The target is a RidA family protein from Eubacteriales.

Target sequence: MITENYSVSFFGLDPRYYSIAIIGNIWNIAADKVYEETGIRISGEIQESYIVGQDDEELNNTIIFTIQSTRVPHEIANSTEYWNAYEAVLEEVRYRLGNPRMNLTVADINVTNFELI

Starting nanobody, numbered sequentially along its chain: EVQLLESGGGEVQPGGSLRLSCAASGFTVSTNKMHWYRQAPGKQREWVSTITFLGTTYYASSVKGRFTISRDNAKNTLYLQMSSLRAEDTAVYYCAKDGLDFETKEVQMYWGQGTLVTVKP

Modelled complex:
């Protein structure tokens, strides 16, 4: 099943104040607001990574947080409606994080589900 | 197909008012972040105002307090109410939206053709 994966990375967040759990709560708050307006719930998987070997001294030896979201076509068939909701969630999350540096990766993927027998 | 069609431009005296309209098709204005930009002769296109998906509004410092961005969800139309117009507001005004191009995976701006506003000396 062909769909899109959206991966956002936030840079420069202070790990003394931010964790996967805290960012997850912020994401849930933003997703709830957008759901109230659209009926579309944007979920994500959060991970943290440690950057090494970078020439950019501001990035080298820092932690980043990445949230991956995949459109499930059976739940939300319209790619454009999903993107509009996703962008709204991302904008709210970035604002609540203090407008950090970020990048966004968008990829076509093929998803195969193996259901419990 | 995304289409944006601006209207309401014209000639106006200093201190006057105009309301620009942007009729949208191919998408819903109320569920999109929408922008106004302008381009004066010989200048780069500059950002004027934004209304977000959730309804928050932002303005360039040069127009804040004089311009108001709004939308009418029933008419699928974006507006820019301009007041206290000045000679430096003379420009072609463009309605715009962000969009993801699913073939290239690039976030792009979609533009209308623009409407001319002339503030007479």
């Amino acid at each position: 099943m062909i769909t899109e994966n959206y991966s956002v990375s936030f840079f420069g967040l202070d790990p003394r104040y931010y964790s996967i759990a805290i960012i997850g709560n912020i994401w849930n708050i933003a997703a709830d607001k957008v759901y109230e307006e659209t009926g579309i719930r944007i979920s994500g998987e959060i991970q943290e990574s440690y950057i090494v070997g970078q020439d950019d001294e501001e990035l080298n030896n820092t932690i980043i947080f990445t949230i991956q979201s995949t459109r499930v076509p059976h739940e939300i068939a319209n790619s454009t409606e999903y993107w509009n909701a996703y962008e709204a969630v991302l904008e709210e999350v970035r604002y609540r994080l203090g407008n950090p540096r970020m990048n966004l990766t968008v990829a076509d993927i093929n998803v195969t589900n193996f259901e419990l027998i | 197909e995304v289409q944006l069609l601006e209207s309401g431009g014209g000639e106006v005296q200093p201190g006057g008012s105009l309301r620009l309209s942007c009729a949208a098709s191919g998408f819903t204005v109320s569920t999109n972040k929408m922008h106004w930009y302008r381009q004066a002769p010989g200048k780069q296109r500059e950002w004027v105002s934004t209304i977000t998906f959730l309804g928050t509004t932002y303005y360039a410092s040069s127009v804040k307090g004089r311009f108001t961005i709004s939308r009418d969800n029933a008419k699928n139309t974006l507006y820019l109410q301009m007041s206290s117009l000045r000679a430096e507001d003379t420009a072609v005004y463009y309605c715009a939206k962000d969009g993801l191009d699913f073939e290239t995976k690039e976030v792009q701006m979609y533009w209308g053709q623009g409407t001319l506003v002339t503030v007479k000396p």

Every structure and every effect on binding described here is computed rather than measured.

Is K33T a gain-of-affinity replacement? Yes, predicted affinity improves greatly, and this variant becomes the incumbent, the best design so far. With Lys33 in CDR1, the nanobody cannot be placed reliably on the target. With Thr33 it can, and the threonine rests against the target's helical residues Glu87 and Glu91. Lysine might seem the natural partner for two glutamates, so size probably matters more here than charge.

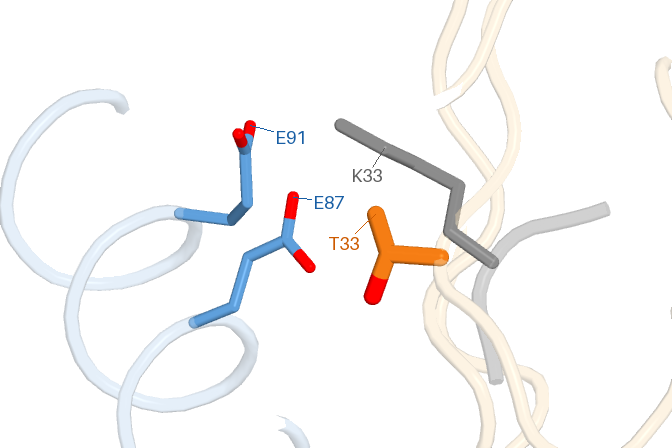
K33T beside target Glu87 and Glu91, with the old side chain in gray, the new one in orange and the target's residues in blue. The close-ups each come from a single predicted structure, whose polar contacts are dashed; only those that persist from model to model count as bonds in the text.

Can T50W be regarded as beneficial for engagement of the target? No, it is predicted to be highly detrimental, and the incumbent stands. Thr50 in CDR2 lies against the target's Glu91, whereas the tryptophan variant has no convincing bound arrangement. The large indole ring may simply have no room.

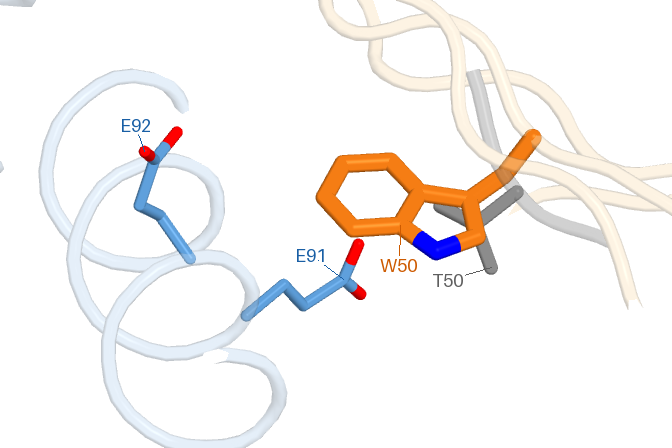
T50W with target Glu91 and Glu92.

How would Y58D change the interaction with the target? It would be expected to weaken it severely, so Tyr58 stays. This CDR2 tyrosine contacts the target's Glu91, Glu92 and Tyr95 and hydrogen-bonds to Glu92. With aspartate, no dependable complex emerges, plausibly because a broad ring gives way to a negative charge facing two glutamates.

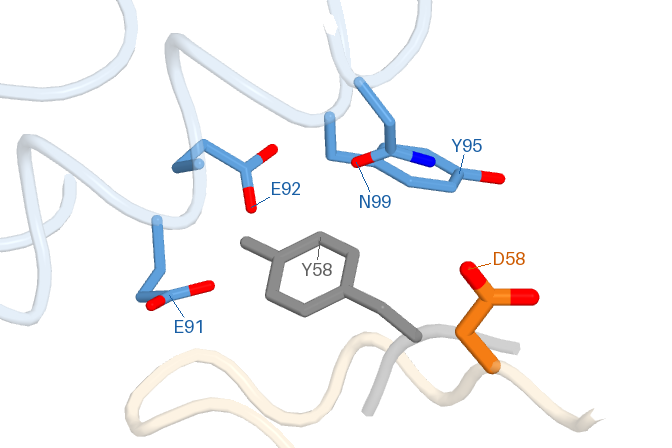
Y58D with target Glu91, Glu92, Tyr95 and Asn99.

Would D98L and F102H together make the binder better? Probably, yes: predicted binding improves, and both CDR3 replacements are carried forward. Asp98 holds a negative charge near the target's Glu87 and Glu91, while Leu98 removes that charge, still touches Glu87 and reaches Trp83. Phe102 lies against the target's Ser79, Thr80 and Trp83, while His102 concentrates on Thr80 and hydrogen-bonds to it. The binder's Val107 also shifts from target Trp83 to Val106. Relief of repulsion is an attractive explanation, but neither replacement can be credited alone.

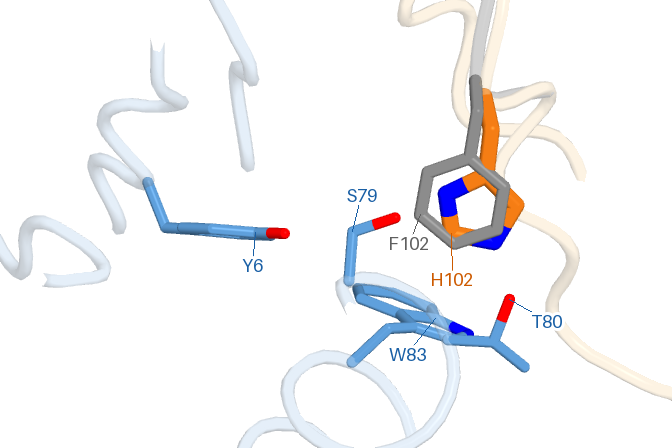
F102H with target Tyr6, Ser79, Thr80 and Trp83.

Does N32S compromise binding relative to the incumbent? No, it roughly matches it in the prediction, and Asn32 is retained. This CDR1 asparagine only grazes the target's Asn84, and serine makes no lasting contact, so there seems to be little to lose.

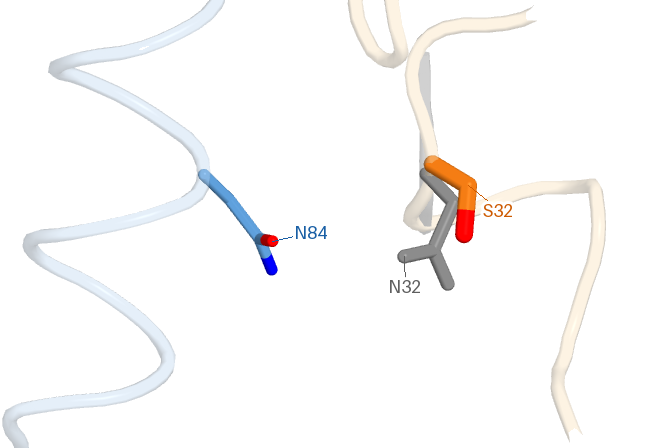
N32S with target Asn84.

Would Y59K tighten or loosen the grip on the target? Likely neither: modelled binding is about the same, and the incumbent stays. Tyrosine and lysine alike just brush the target's Tyr95, suggesting that this CDR2 position is too peripheral for a new charge to matter.

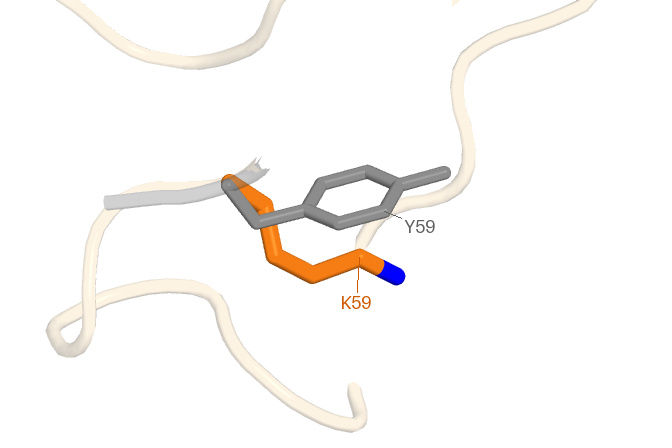
Y59K, with no target residue near enough to be drawn.

Is Y58K a gain-of-affinity replacement? No, it reduces predicted affinity and is dropped. Lys58 forms a salt bridge with the target's Glu91 and still touches Tyr95, but gives up the tyrosine's packing and hydrogen bond with Glu92.

Other contacts rearrange too. The binder's Phe53 trades target Ala85 for Glu37, and its Leu54 gains target Lys33 and Glu92. Meanwhile, the binder's Thr33 and Trp47 lose the target's Glu87 and Tyr95, respectively. Apparently a salt bridge cannot make up for the ring and the fit that goes with it.

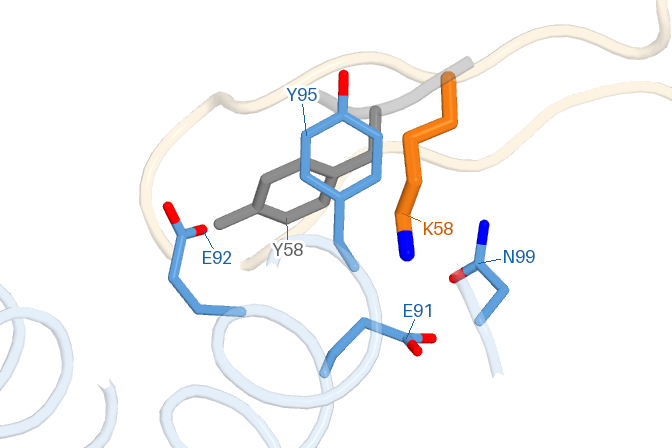
Y58K with target Glu91, Glu92, Tyr95 and Asn99.

Can K105N be regarded as beneficial for engagement of the target? No, it is predicted to be inconsequential, and Lys105 remains. This CDR3 lysine lies along the target's strand residues Glu4, Val106 and Asp108, forming a salt bridge with the last. Asparagine loses Glu4 but keeps Val106 and hydrogen-bonds to Asp108, so a neutral polar partner may suffice.

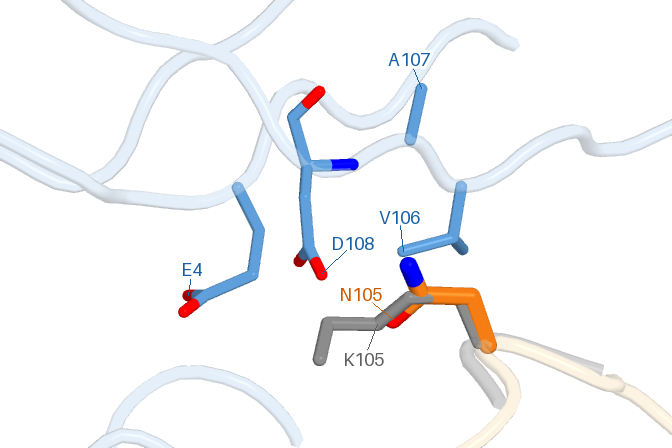
K105N with target Glu4, Val106, Ala107 and Asp108.

How would Y58H change the interaction with the target? It likely wouldn't change predicted binding, so the incumbent holds. Histidine packs less against the target's Glu92 than tyrosine does, yet preserves the hydrogen bond to it and the contact with Tyr95. One flat ring seems able to stand in for another.

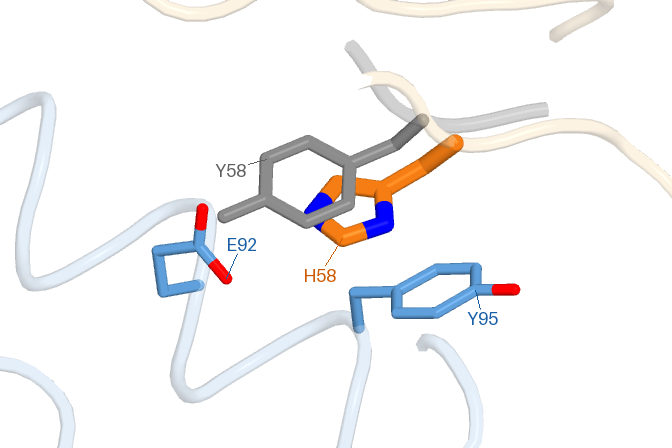
Y58H with target Glu92 and Tyr95.

Would T33V and Y58F together make the binder better? Probably not; computed binding looks unchanged, and the pair is not adopted. Val33 touches the target's Glu91 as well as Glu87, while Phe58 keeps target Tyr95 but loses Glu92. The binder's His35 and Thr50 also meet Tyr95, the latter with a hydrogen bond. Against that, its Phe53, Leu54 and Val107 part from the target's Ala85, Glu37 and Val106, respectively. Gains and losses may cancel, though this variant cannot separate the two replacements.

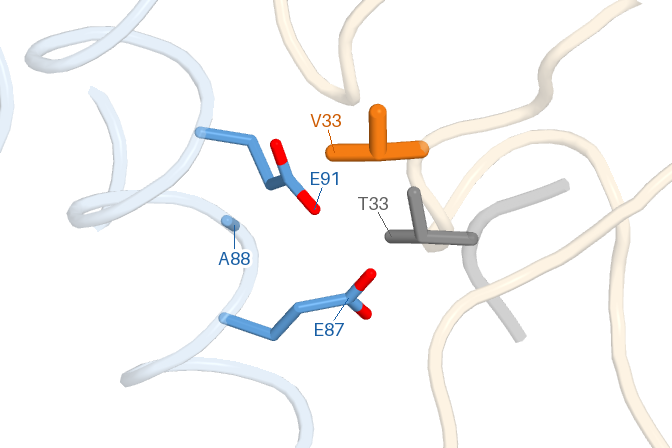
T33V with target Glu87, Ala88 and Glu91.

Does H102Q compromise binding relative to the incumbent? No, the two are predicted to bind about equally, and His102 stays. Histidine touches and hydrogen-bonds to the target's Thr80, and glutamine does the same with neighbouring Ser79. One small polar partner appears to be as good as the other.

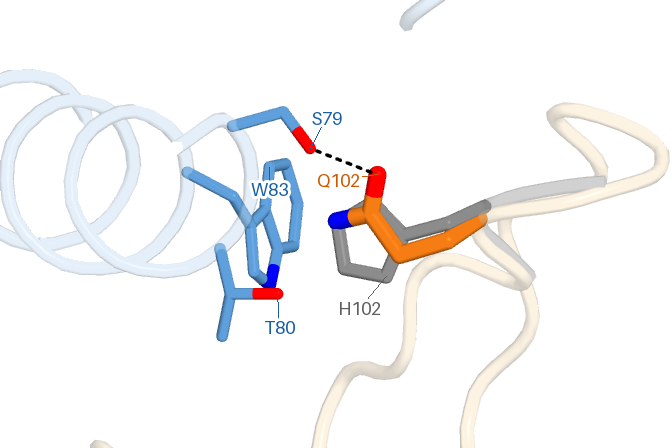
H102Q with target Ser79, Thr80 and Trp83.

Would T33H tighten or loosen the grip on the target? It is predicted to loosen it sharply, so Thr33 is kept. Histidine retains the contact with the target's Glu87, adds Ala88 and hydrogen-bonds to the backbone of Asn84 and Ala88. These added contacts do not explain the loss. Taken with the starting lysine, the result suggests that a large side chain fits poorly so close to the helix.

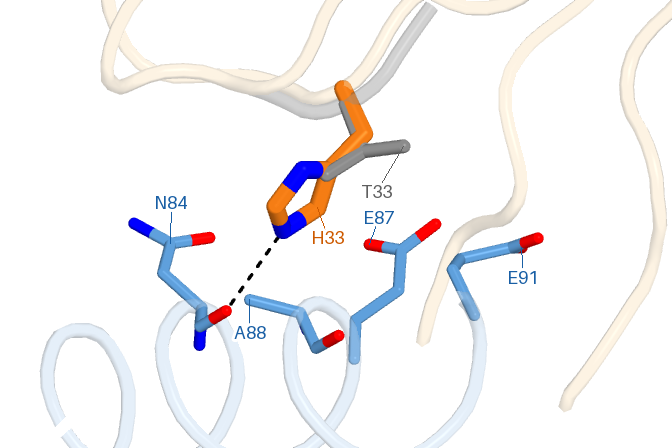
T33H with target Asn84, Glu87, Ala88 and Glu91.

Is Y58F on its own a gain-of-affinity replacement? Yes, predicted affinity improves, and this variant becomes the incumbent. Removing the hydroxyl sacrifices the hydrogen bond to the target's Glu92, but the ring now lies against Glu91 as well as Glu92 and Tyr95. Glutamates have nonpolar stems, and settling onto them may be worth more than a hydrogen bond that water could equally supply. Since the same replacement brings no gain alongside T33V, the valine probably offsets its benefit.

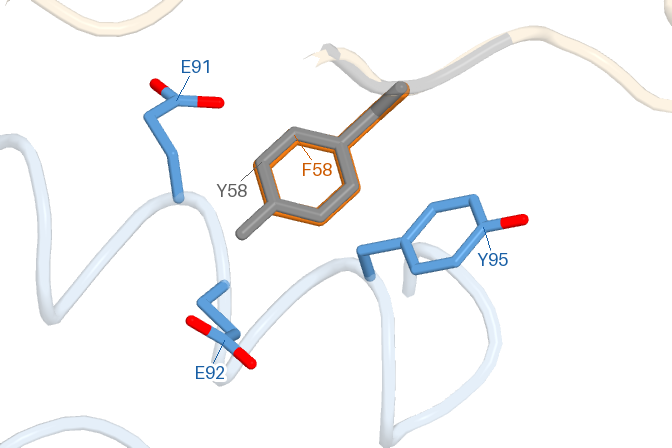
Y58F with target Glu91, Glu92 and Tyr95.

Can F58I be regarded as beneficial for engagement of the target? No, it is very detrimental to modelled binding, and Phe58 stays. Isoleucine keeps the target's Tyr95 but loses Glu91 and Glu92, and the binder's framework residue Trp47 loses target Asn99. Hydrophobicity alone seems insufficient: phenylalanine, tyrosine and histidine all offer a flat aromatic face, which isoleucine, lysine and aspartate lack.

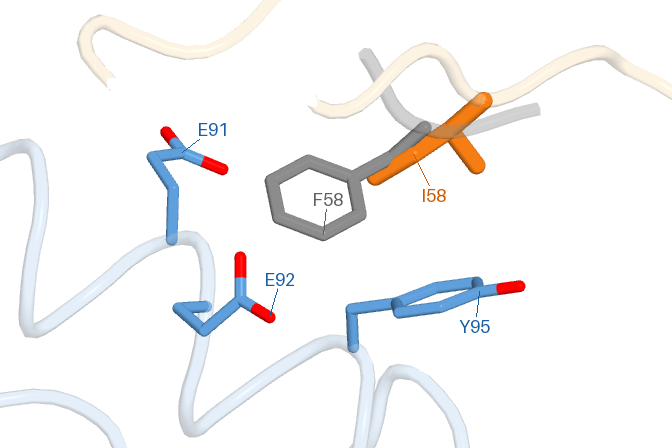
F58I with target Glu91, Glu92 and Tyr95.

How would L100Y change the interaction with the target? It would be expected to weaken it greatly, and the incumbent is unchanged. Leu100 in CDR3 nestles among the target's Tyr6, Trp83 and Val106, and tyrosine keeps only the last two. The binder's Lys105 also loses target Glu4 and Val106, and its Val107 loses target Leu104. The longer, more rigid side chain may push the loop away from the target's strands.

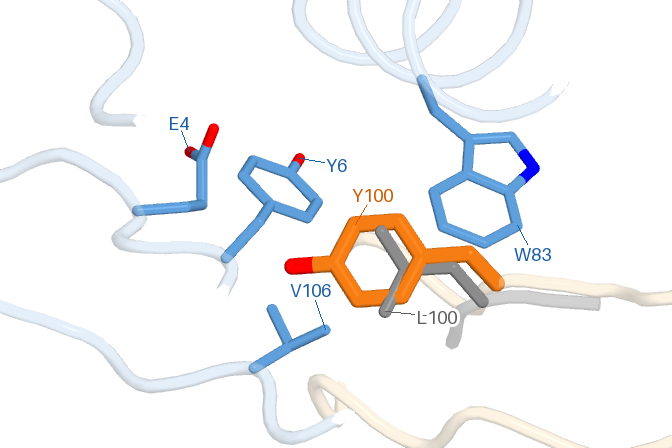
L100Y with target Glu4, Tyr6, Trp83 and Val106.

Would T50H and K105H together make the binder better? Probably not; predicted binding looks far worse, and neither is kept. His50 scarcely meets the target's Glu91, on which Thr50 rests. His105 keeps the target's Val106, Ala107 and Asp108, but loses Glu4 and exchanges the Asp108 salt bridge for a hydrogen bond. The binder's Val107 also loses target Val106. The tolerance of K105N and the cost of T50W cast suspicion on bulk at position 50, although neither histidine is tested alone.

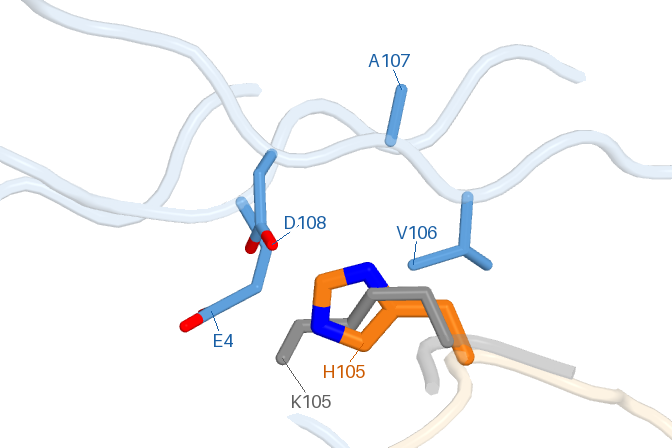
K105H with target Glu4, Val106, Ala107 and Asp108.

Does N32L compromise binding relative to the incumbent? Yes, it compromises predicted binding, so Asn32 remains. Leucine makes fuller contact with the target's Asn84, and the binder's Lys97 gains a salt bridge to target Glu87. However, the backbone of the binder's Thr31 loses its hydrogen bond to Asn84. Leucine may disturb how CDR1 sits, but these mixed changes do not settle the cause.

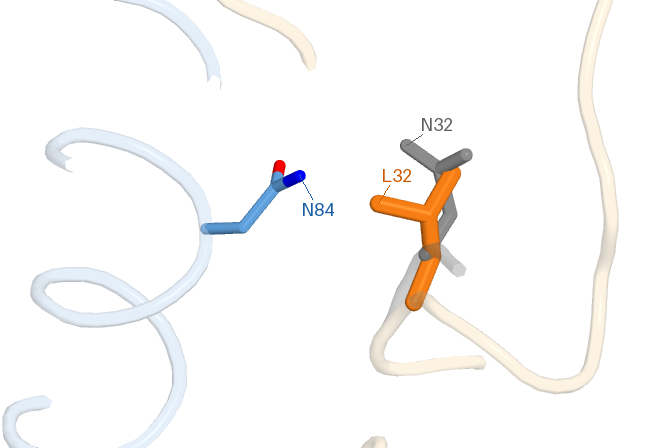
N32L with target Asn84.

Would F53Y tighten or loosen the grip on the target? It is predicted to tighten it, and the variant becomes the incumbent. Like phenylalanine, Tyr53 in CDR2 covers the target's Asn84, Ala85 and Ala88, but it no longer touches Thr38. The binder also loses the backbone hydrogen bond from its Thr31 to target Asn84 and the contact from its His102 to target Ser79. The contacts therefore leave the gain unexplained, though a hydroxyl could suit a ring edge exposed to water.

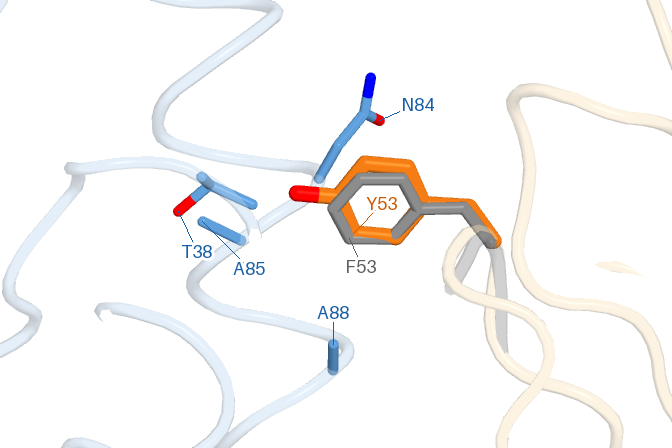
F53Y with target Thr38, Asn84, Ala85 and Ala88.

Which design comes out best overall? The one carrying K33T, F53Y, Y58F, D98L and F102H, which has a confidently modelled interface and is predicted to bind far better than the start.

Final sequence: EVQLLESGGGEVQPGGSLRLSCAASGFTVSTNTMHWYRQAPGKQREWVSTITYLGTTFYASSVKGRFTISRDNAKNTLYLQMSSLRAEDTAVYYCAKLGLDHETKEVQMYWGQGTLVTVKP

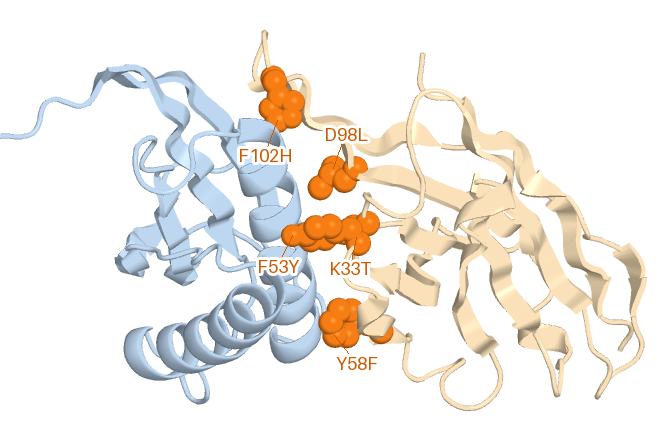
The whole final complex, with the target in pale blue, the binder in pale orange and the side chains that differ from the start as orange spheres.

What does this target want from a binder? Along the target helix bearing Glu87, Glu91, Glu92 and Tyr95, the predictions favor fit over charge pairing. That means small threonines at binder positions 33 and 50, an aromatic ring at 58, preferably phenylalanine, and tyrosine at 53 over the target's Ala85 and Ala88. The binder's His35, Trp47, Thr52, Leu54 and Val107 also contribute contacts, though no variant tests them.

In CDR3, the predictions favor leucine at 100 against the target's Trp83 and Val106, and leucine at 98 together with a hydrogen-bonding histidine or glutamine at 102. Either lysine or asparagine at 105 suits the target's Asp108.

They disfavor large side chains at binder positions 33 and 50, nonaromatic ones at 58, tyrosine at 100, leucine at 32 and, probably, negative charge facing the target's glutamates. An extra hydrogen bond or salt bridge does not by itself signal stronger predicted binding.